The target is a TerB family tellurite resistance protein from Treponema.

Target sequence: MFLNLLNDEEKSIFLKLAISIIQADGKLEDSEKSFIAEYSREMGIECYTLDEKVDPMPLAEKIGKNSNDSVKRIFLVELLACANADGDFAEYEKSLIHSFVKIFGLSESSLQDSLELLKEYTKISTKLMKFIQEGK

Starting binder: NNSPFSLEVILRHLRRVLWKFFKRMLRFRREKGAGPEDDLEHFSDLDEDLREIALSIFGLIDEVMAKGVEPSKAMDMVVDDIFDKVENQ

Predicted starting complex, target first:
Amino acid sequence: MFLNLLNDEEKSIFLKLAISIIQADGKLEDSEKSFIAEYSREMGIECYTLDEKVDPMPLAEKIGKNSNDSVKRIFLVELLACANADGDFAEYEKSLIHSFVKIFGLSESSLQDSLELLKEYTKISTKLMKFIQEGK
Amino acid sequence: NNSPFSLEVILRHLRRVLWKFFKRMLRFRREKGAGPEDDLEHFSDLDEDLREIALSIFGLIDEVMAKGVEPSKAMDMVVDDIFDKVENQ
């Protein structure tokens, strides 16, 4: 949604953080690799680095230290879409997201606001899909 | 592609949502010994429209899995078919 507002380094870091959340319960399935490839295409960056696990914490710290608050909020909402689009966290997805929130210096209320916004976006997206399906 | 309302962005988001629900449902069935009839209880906290779509899609995925297709592949087959129909103009 907002990934094209990121600079090139921020885009690269985002992709690696997203991979860490998606892989949090084990191996990448083909459908998960497809989602990662779609993010890379949206951001206009290469996605040939999928096979290497990277520690996300130093990368998150770079964002927390060097990026402005708007970028940190973009990371939060877009990473939440990777982790908690269904409103339920796997335990280590939850642990990663809370670590990133702390590192970014964002509040618990910012996390709750982001979750609520994501829920509303999912409701709207669902209604649009149903409306289009009814036409065919 | 930058609009949150582009069809591509909406469908990508909904595919991710459905995939996460599908994995949660499979985990619930295996850990609790539950069958498809128990899915309604597991999803009672969802928006009514999303729950209705999710349960319908998961019923179709169950039919594909019953033919011996791996769960992740069965999910892709059903969702791709549905989303192609939505995108087709």
């Amino acid at each position: 949604m907002f990934l094209n507002l990121l600079n090139d380094e921020e885009k690269s870091i985002f992709l690696k953080l997203a991979i860490s959340i998606i892989q949090a319960d084990g191996k990448l399935e083909d459908s998960e690799k497809s989602f990662i490839a779609e993010y890379s295409r949206e951001m206009g960056i290469e996605c040939y680095t999928l096979d290497e696990k990277v520690d996300p914490m130093p990368l998150a710290e770079k964002i927390g230290k060097n990026s402005n608050d708007s970028v940190k909020r973009i990371f939060l909402v877009e990473l939440l879409a990777c982790a908690n689009a269904d409103g339920d966290f796997a335990e280590y997805e939850k642990s990663l997201i809370h670590s990133f929130v702390k590192i970014f210096g964002l509040s618990e209320s910012s996390l709750q606001d982001s979750l609520e916004l994501l829920k509303e976006y999912t409701k709207i997206s669902t209604k649009l899909m149903k409306f289009i399906q009814e036409g065919k | 592609n930058n609009s949150p309302f582009s069809l591509e962005v909406i469908l990508r988001h909904l595919r991710r949502v459905l995939w996460k629900f599908f994995k949660r449902m499979l985990r619930f069935r295996r850990e609790k010994g539950a069958g498809p009839e128990d899915d309604l209880e597991h999803f009672s906290d969802l928006d009514e429209d999303l729950r209705e779509i999710a349960l319908s899609i998961f019923g179709l995925i169950d039919e594909v899995m019953a033919k011996g297709v791996e769960p992740s592949k069965a999910m892709d087959m059903v969702v791709d078919d549905i989303f192609d129909k939505v995108e087709n103009q």

All structures and outcomes here are computed predictions, not measurements.

Round 1. In the binder, do Leu14→Met and Ile53→Tyr help? Leu14 rests against target Ser125, Thr126 and Met129, and Ile53 against target Thr126 and Lys130.

Result: The calculation favors the pair, which becomes the running best. Met14 loses target Met129, while Tyr53 keeps its neighbors, adds Met129 and hydrogen-bonds to target Gln133. The ring's reach and hydroxyl may explain the gain, though neither swap is tested alone.

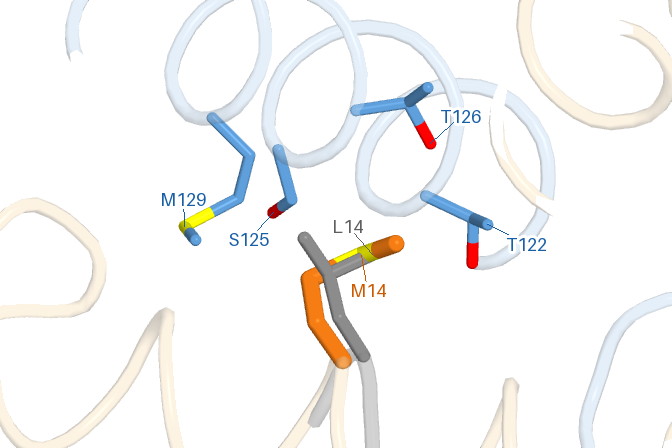
Leu14→Met, old side chain gray and new orange, with target Ser125, Thr126 and Met129 in blue. These views use one predicted model apiece and draw its polar contacts as dashes; only those that persist from model to model count as bonds in the text.

Round 2. What about Pro4→Val and Leu46→Ser, in the binder's loops? Pro4's backbone hydrogen-bonds to target Tyr121, and Leu46 grazes target Asp86.

Result: The pair is strongly disfavored, and no reliable binding arrangement emerges. Proline's rigidity may matter, but either swap could be responsible.

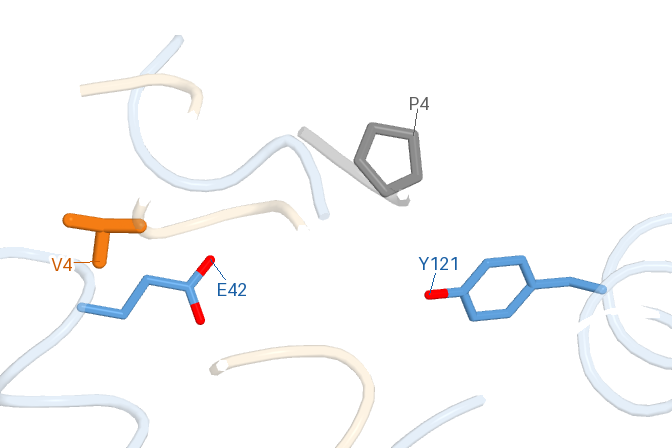
Pro4→Val, overlaid on the earlier pose, near target Glu42 and Tyr121.

Round 3. Binder loop residue Asp47 lies against target Lys123. How does Asp47→Tyr fare?

Result: The calculation strongly disfavors it and cannot place the binder with confidence. A small acid probably suits the neighboring lysine better than a bulky ring.

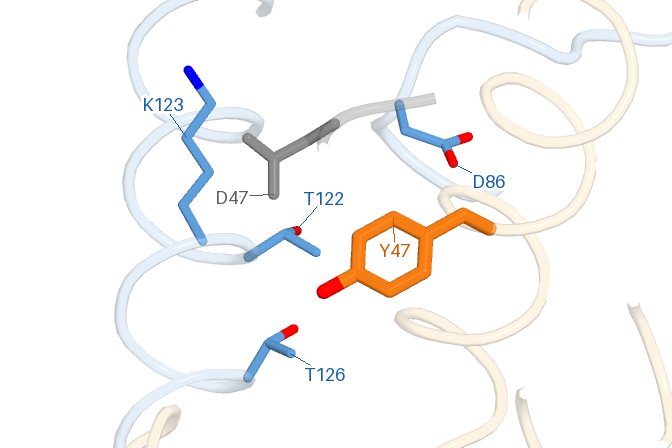
Asp47→Tyr, overlaid on the earlier pose, near target Asp86 and Lys123.

Round 4. On the binder's first helix, Arg24 forms a salt bridge with target Asp88. What does Arg24→Tyr do?

Result: It is heavily disfavored, leaving the pose uncertain. Tyrosine cannot supply the positive charge that this acidic loop seems to prefer.

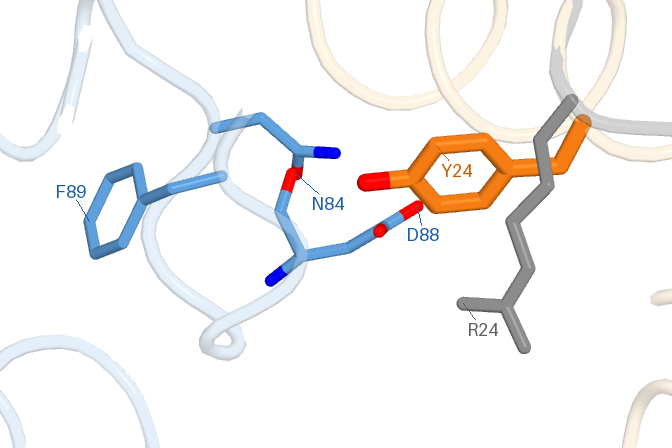
Arg24→Tyr, overlaid on the earlier pose, near target Asn84 and Asp88.

Round 5. Binder Lys20 touches target Asn84 and pairs with Glu93. What follows from Lys20→Arg?

Result: The swap is strongly disfavored. The binder shifts, Arg20 meets target Ala81, and the salt bridge disappears. Since the charge is unchanged, arginine's broader tip is a plausible cause.

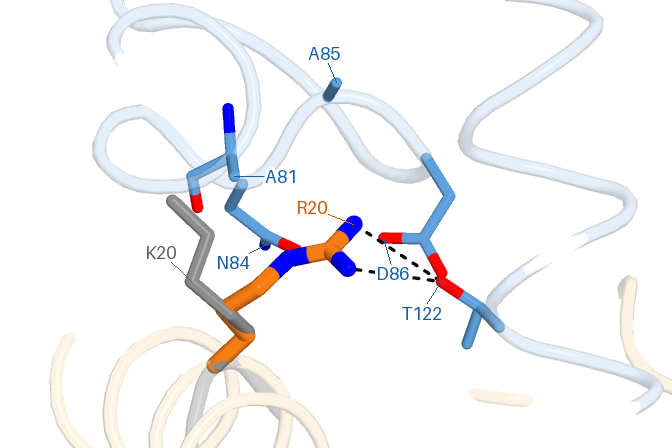
Lys20→Arg near target Ala81 and Asn84, with the old binder overlaid on the new pose.

Round 6. Binder Arg16 contacts target Phe35 and Cys82, hydrogen-bonding to the latter's backbone. How does Arg16→Ile compare?

Result: Favored by the calculation, it joins the running best. Ile16 gives up the hydrogen bond but adds target Tyr39, which also gains a hydrogen bond from binder Arg12. A compact hydrophobic side chain likely suits this aromatic patch.

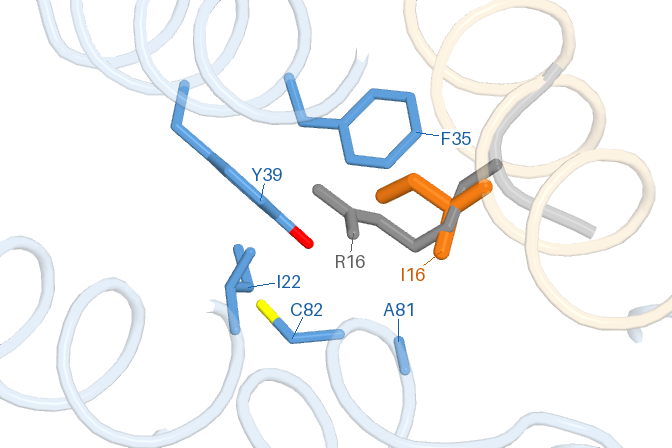
Arg16→Ile beside target Phe35, Tyr39 and Cys82.

Round 7. What if Arg15→Trp accompanies Arg24→Tyr? Binder Arg15 pairs with target Glu38, and Arg24 now with target Asp86 and Asp88.

Result: The calculation strongly disfavors the combination and finds no dependable pose. Lost charge pairing is a likely reason, but Arg24→Tyr is already disfavored alone, so tryptophan's effect is unclear.

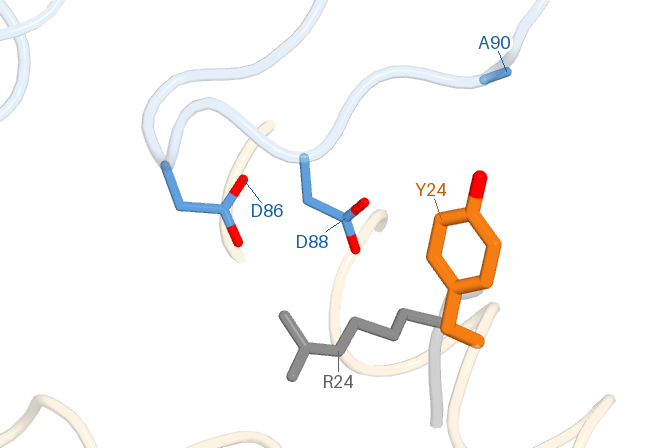
Arg24→Tyr, overlaid on the earlier pose, near target Asp86 and Asp88.

Round 8. Do Ile10→Leu and Lys23→Gly suit the binder's first helix? Ile10 touches target Ser125 and Met129, while Lys23 bridges to target Glu29 and Glu32.

Result: They are heavily disfavored, with no trustworthy placement. Glycine removes a charge and may loosen the helix, though leucine could contribute too.

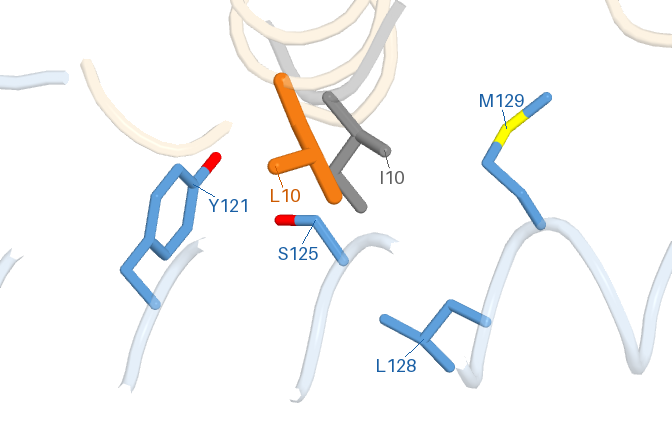
Ile10→Leu, overlaid on the earlier pose, near target Ser125 and Met129.

Round 9. Binder Val9 contacts target Met1, and binder His13 touches target Tyr121 and hydrogen-bonds to Thr122. What comes of Val9→Ser with His13→Tyr?

Result: This variant is disfavored. Tyr13 keeps histidine's partners and adds target Met1, Ala81 and Leu118, while Ser9 makes only glancing contact. Losing valine's packing may outweigh those additions, or the larger ring may fit less comfortably.

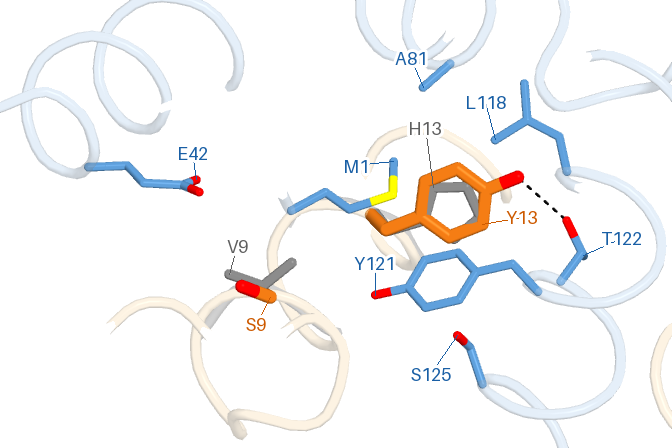
His13→Tyr and Val9→Ser among target Met1, Leu118, Tyr121 and Thr122.

Round 10. Binder Phe21 leans on target Asp86, while Met75, on the binder's fourth helix, has no steady target partner. Do Phe21→Leu and Met75→Phe make a difference?

Result: The calculation favors them, and both enter the running best. Leu21 only brushes target Asp86, and Phe75 target Ser31. Binder Asn2 gains a backbone hydrogen bond to target Met1, but bonds are lost elsewhere, so the contacts offer no clear explanation.

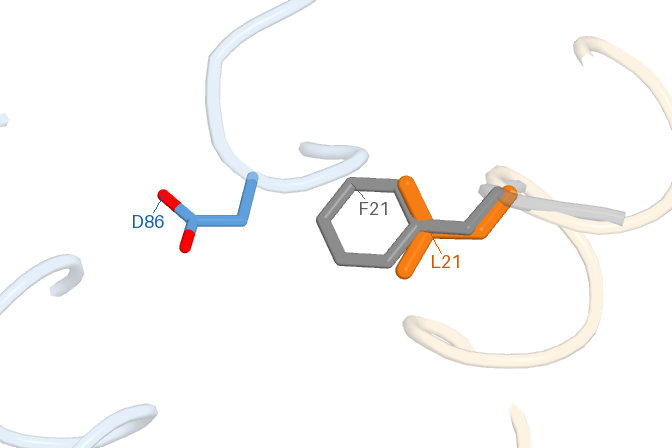
Phe21→Leu beside target Asp86.

Round 11. How about Leu7→Ile with Glu8→Trp? Binder Leu7 skims target Ile132, and binder Glu8 forms a salt bridge with target Arg41.

Result: The calculation is about indifferent, so the running best stands. Both new residues lightly touch the same partners, suggesting that this salt bridge is dispensable.

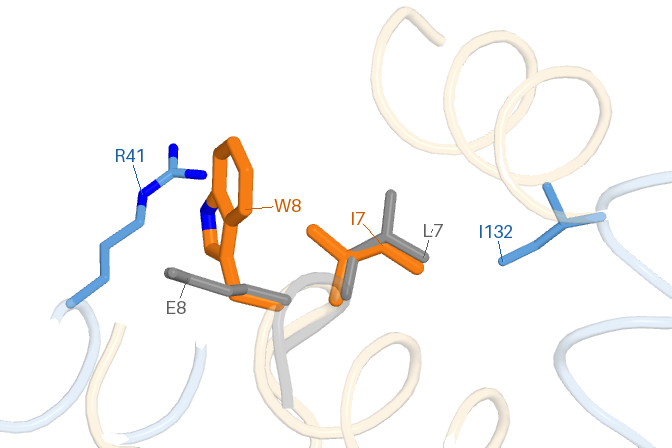
Glu8→Trp and Leu7→Ile with target Arg41 and Ile132.

Round 12. Binder Tyr53 spans target Thr126, Met129, Lys130 and Gln133, and binder Asp76 hydrogen-bonds to target Ser31. Where do Tyr53→His and Asp76→Gln lead?

Result: Together they are disfavored. His53 retains only target Thr126, and Gln76 bonds to target Ser34 instead. The smaller ring's reduced coverage may be the cost, although the two effects cannot be separated.

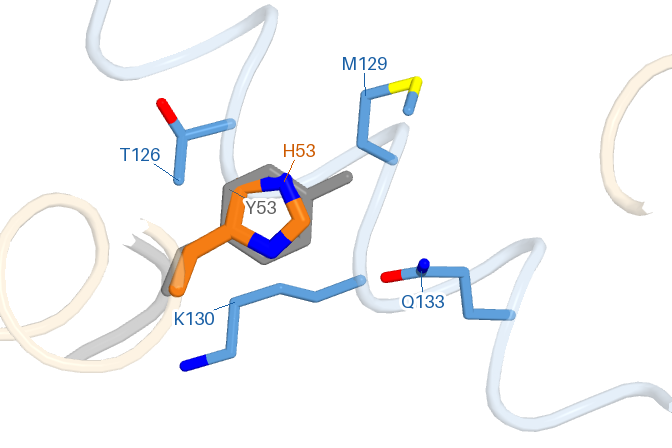
Tyr53→His beside target Thr126, Met129, Lys130 and Gln133.

Round 13. On the binder's third helix, Asp49 touches target Lys127 and pairs with Lys130. What happens with Asp49→Trp?

Result: It is strongly disfavored, and no convincing complex is predicted. A large neutral ring presumably makes a poor substitute for an acid beside these lysines.

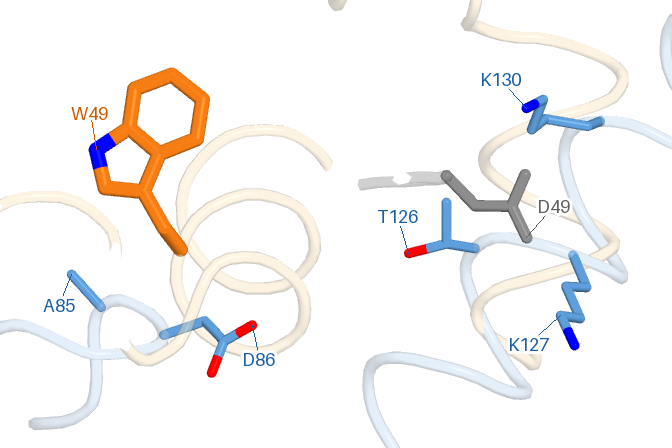
Asp49→Trp, overlaid on the earlier pose, near target Lys127 and Lys130.

Round 14. Binder Arg12 contacts target Glu38, hydrogen-bonds to Tyr39 and pairs with Glu42, while binder Ile16 sits against target Phe35 and Tyr39. How do Arg12→Met and Ile16→Phe fare?

Result: The calculation disfavors them. Phe16 trades target Tyr39 for Ile22, Ala81 and Cys82. Met12 keeps its packing but loses the polar bonds, and target Glu42 now lies near binder Glu8. That meeting of like charges may contribute.

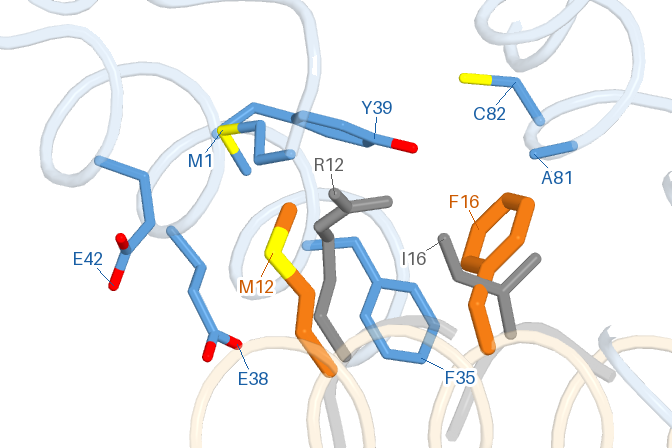
Arg12→Met and Ile16→Phe among target Phe35, Tyr39, Glu42 and Cys82.

Round 15. With binder Arg12 engaging target Glu38, Tyr39 and Glu42, what does Arg12→Tyr do alone?

Result: It is disfavored. Like methionine, tyrosine lies against target Met1, Glu38 and Tyr39 without arginine's hydrogen bond or salt bridge. Both variants suggest that packing cannot replace those interactions.

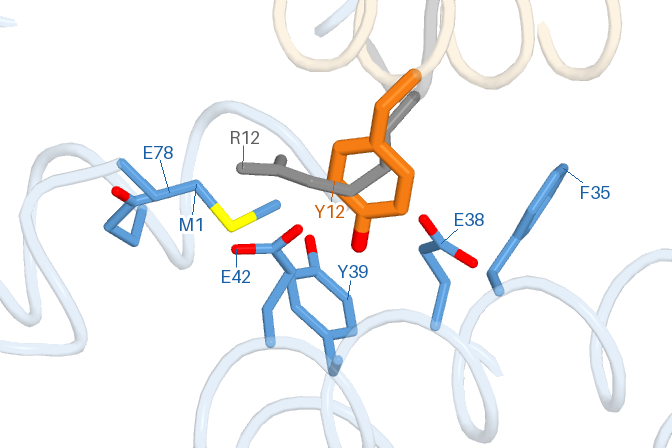
Arg12→Tyr near target Glu38, Tyr39 and Glu42.

Round 16. Binder Ile10 nestles against target Ser125 and Met129. Does Ile10→Phe help?

Result: The calculation disfavors it. Phe10 adds target Leu128, but binder Asn2 and Pro4 lose their hydrogen bonds to the target. The extra bulk may displace the binder's opening loop.

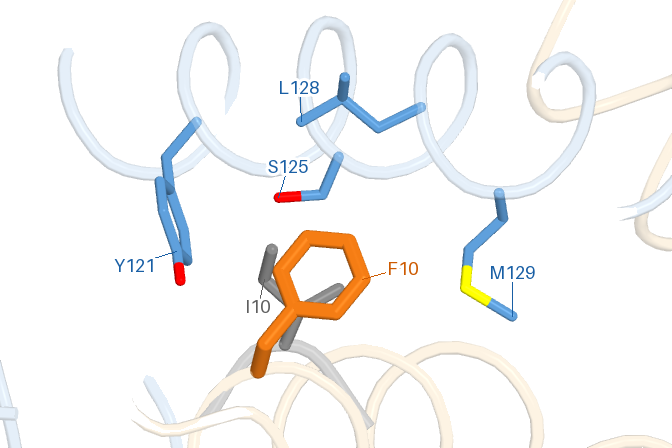
Ile10→Phe near target Ser125, Leu128 and Met129.

The best design overall comes from round 10 and carries Leu14→Met, Arg16→Ile, Phe21→Leu, Ile53→Tyr and Met75→Phe. The calculation strongly favors it over the start and is confident in its interface.

Final binder: NNSPFSLEVILRHMRIVLWKLFKRMLRFRREKGAGPEDDLEHFSDLDEDLREYALSIFGLIDEVMAKGVEPSKAFDMVVDDIFDKVENQ

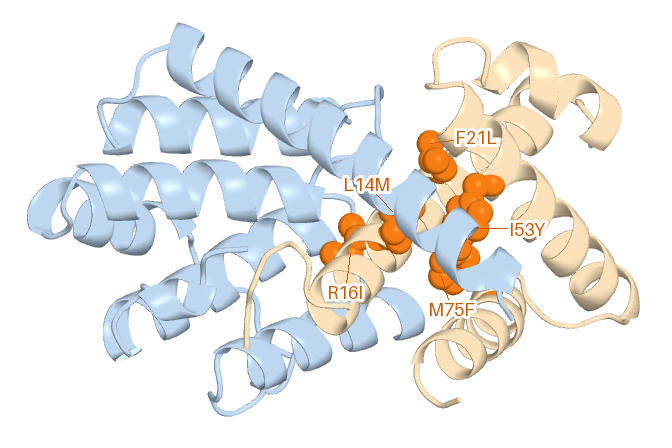
The final complex, target pale blue and binder pale orange, with side chains that differ from the start as orange spheres.

Against this target, the predictions favor a first helix that combines compact hydrophobic residues with well-placed positive charges. Binder Ile10 meets target Ser125 and Met129, and binder Ile16 meets target Phe35 and Tyr39. Arg12 pairs with target Glu42, Lys20 with target Glu93, and Lys23 with target Glu29 and Glu32, though Lys23 is never tested alone. Arginine is also preferred to tyrosine at binder position 24, even without a steady contact in the final complex.

Elsewhere, the predictions favor small acids at binder positions 47 and 49, facing the target's lysines. Paired swaps point to a large, hydrogen-bonding ring at 53, reaching target Met129 and Gln133. The changes to avoid, by these calculations, are aromatic rings in place of the charges at binder positions 12, 24, 47 and 49, arginine at 20, and phenylalanine at 10, even where they add contacts.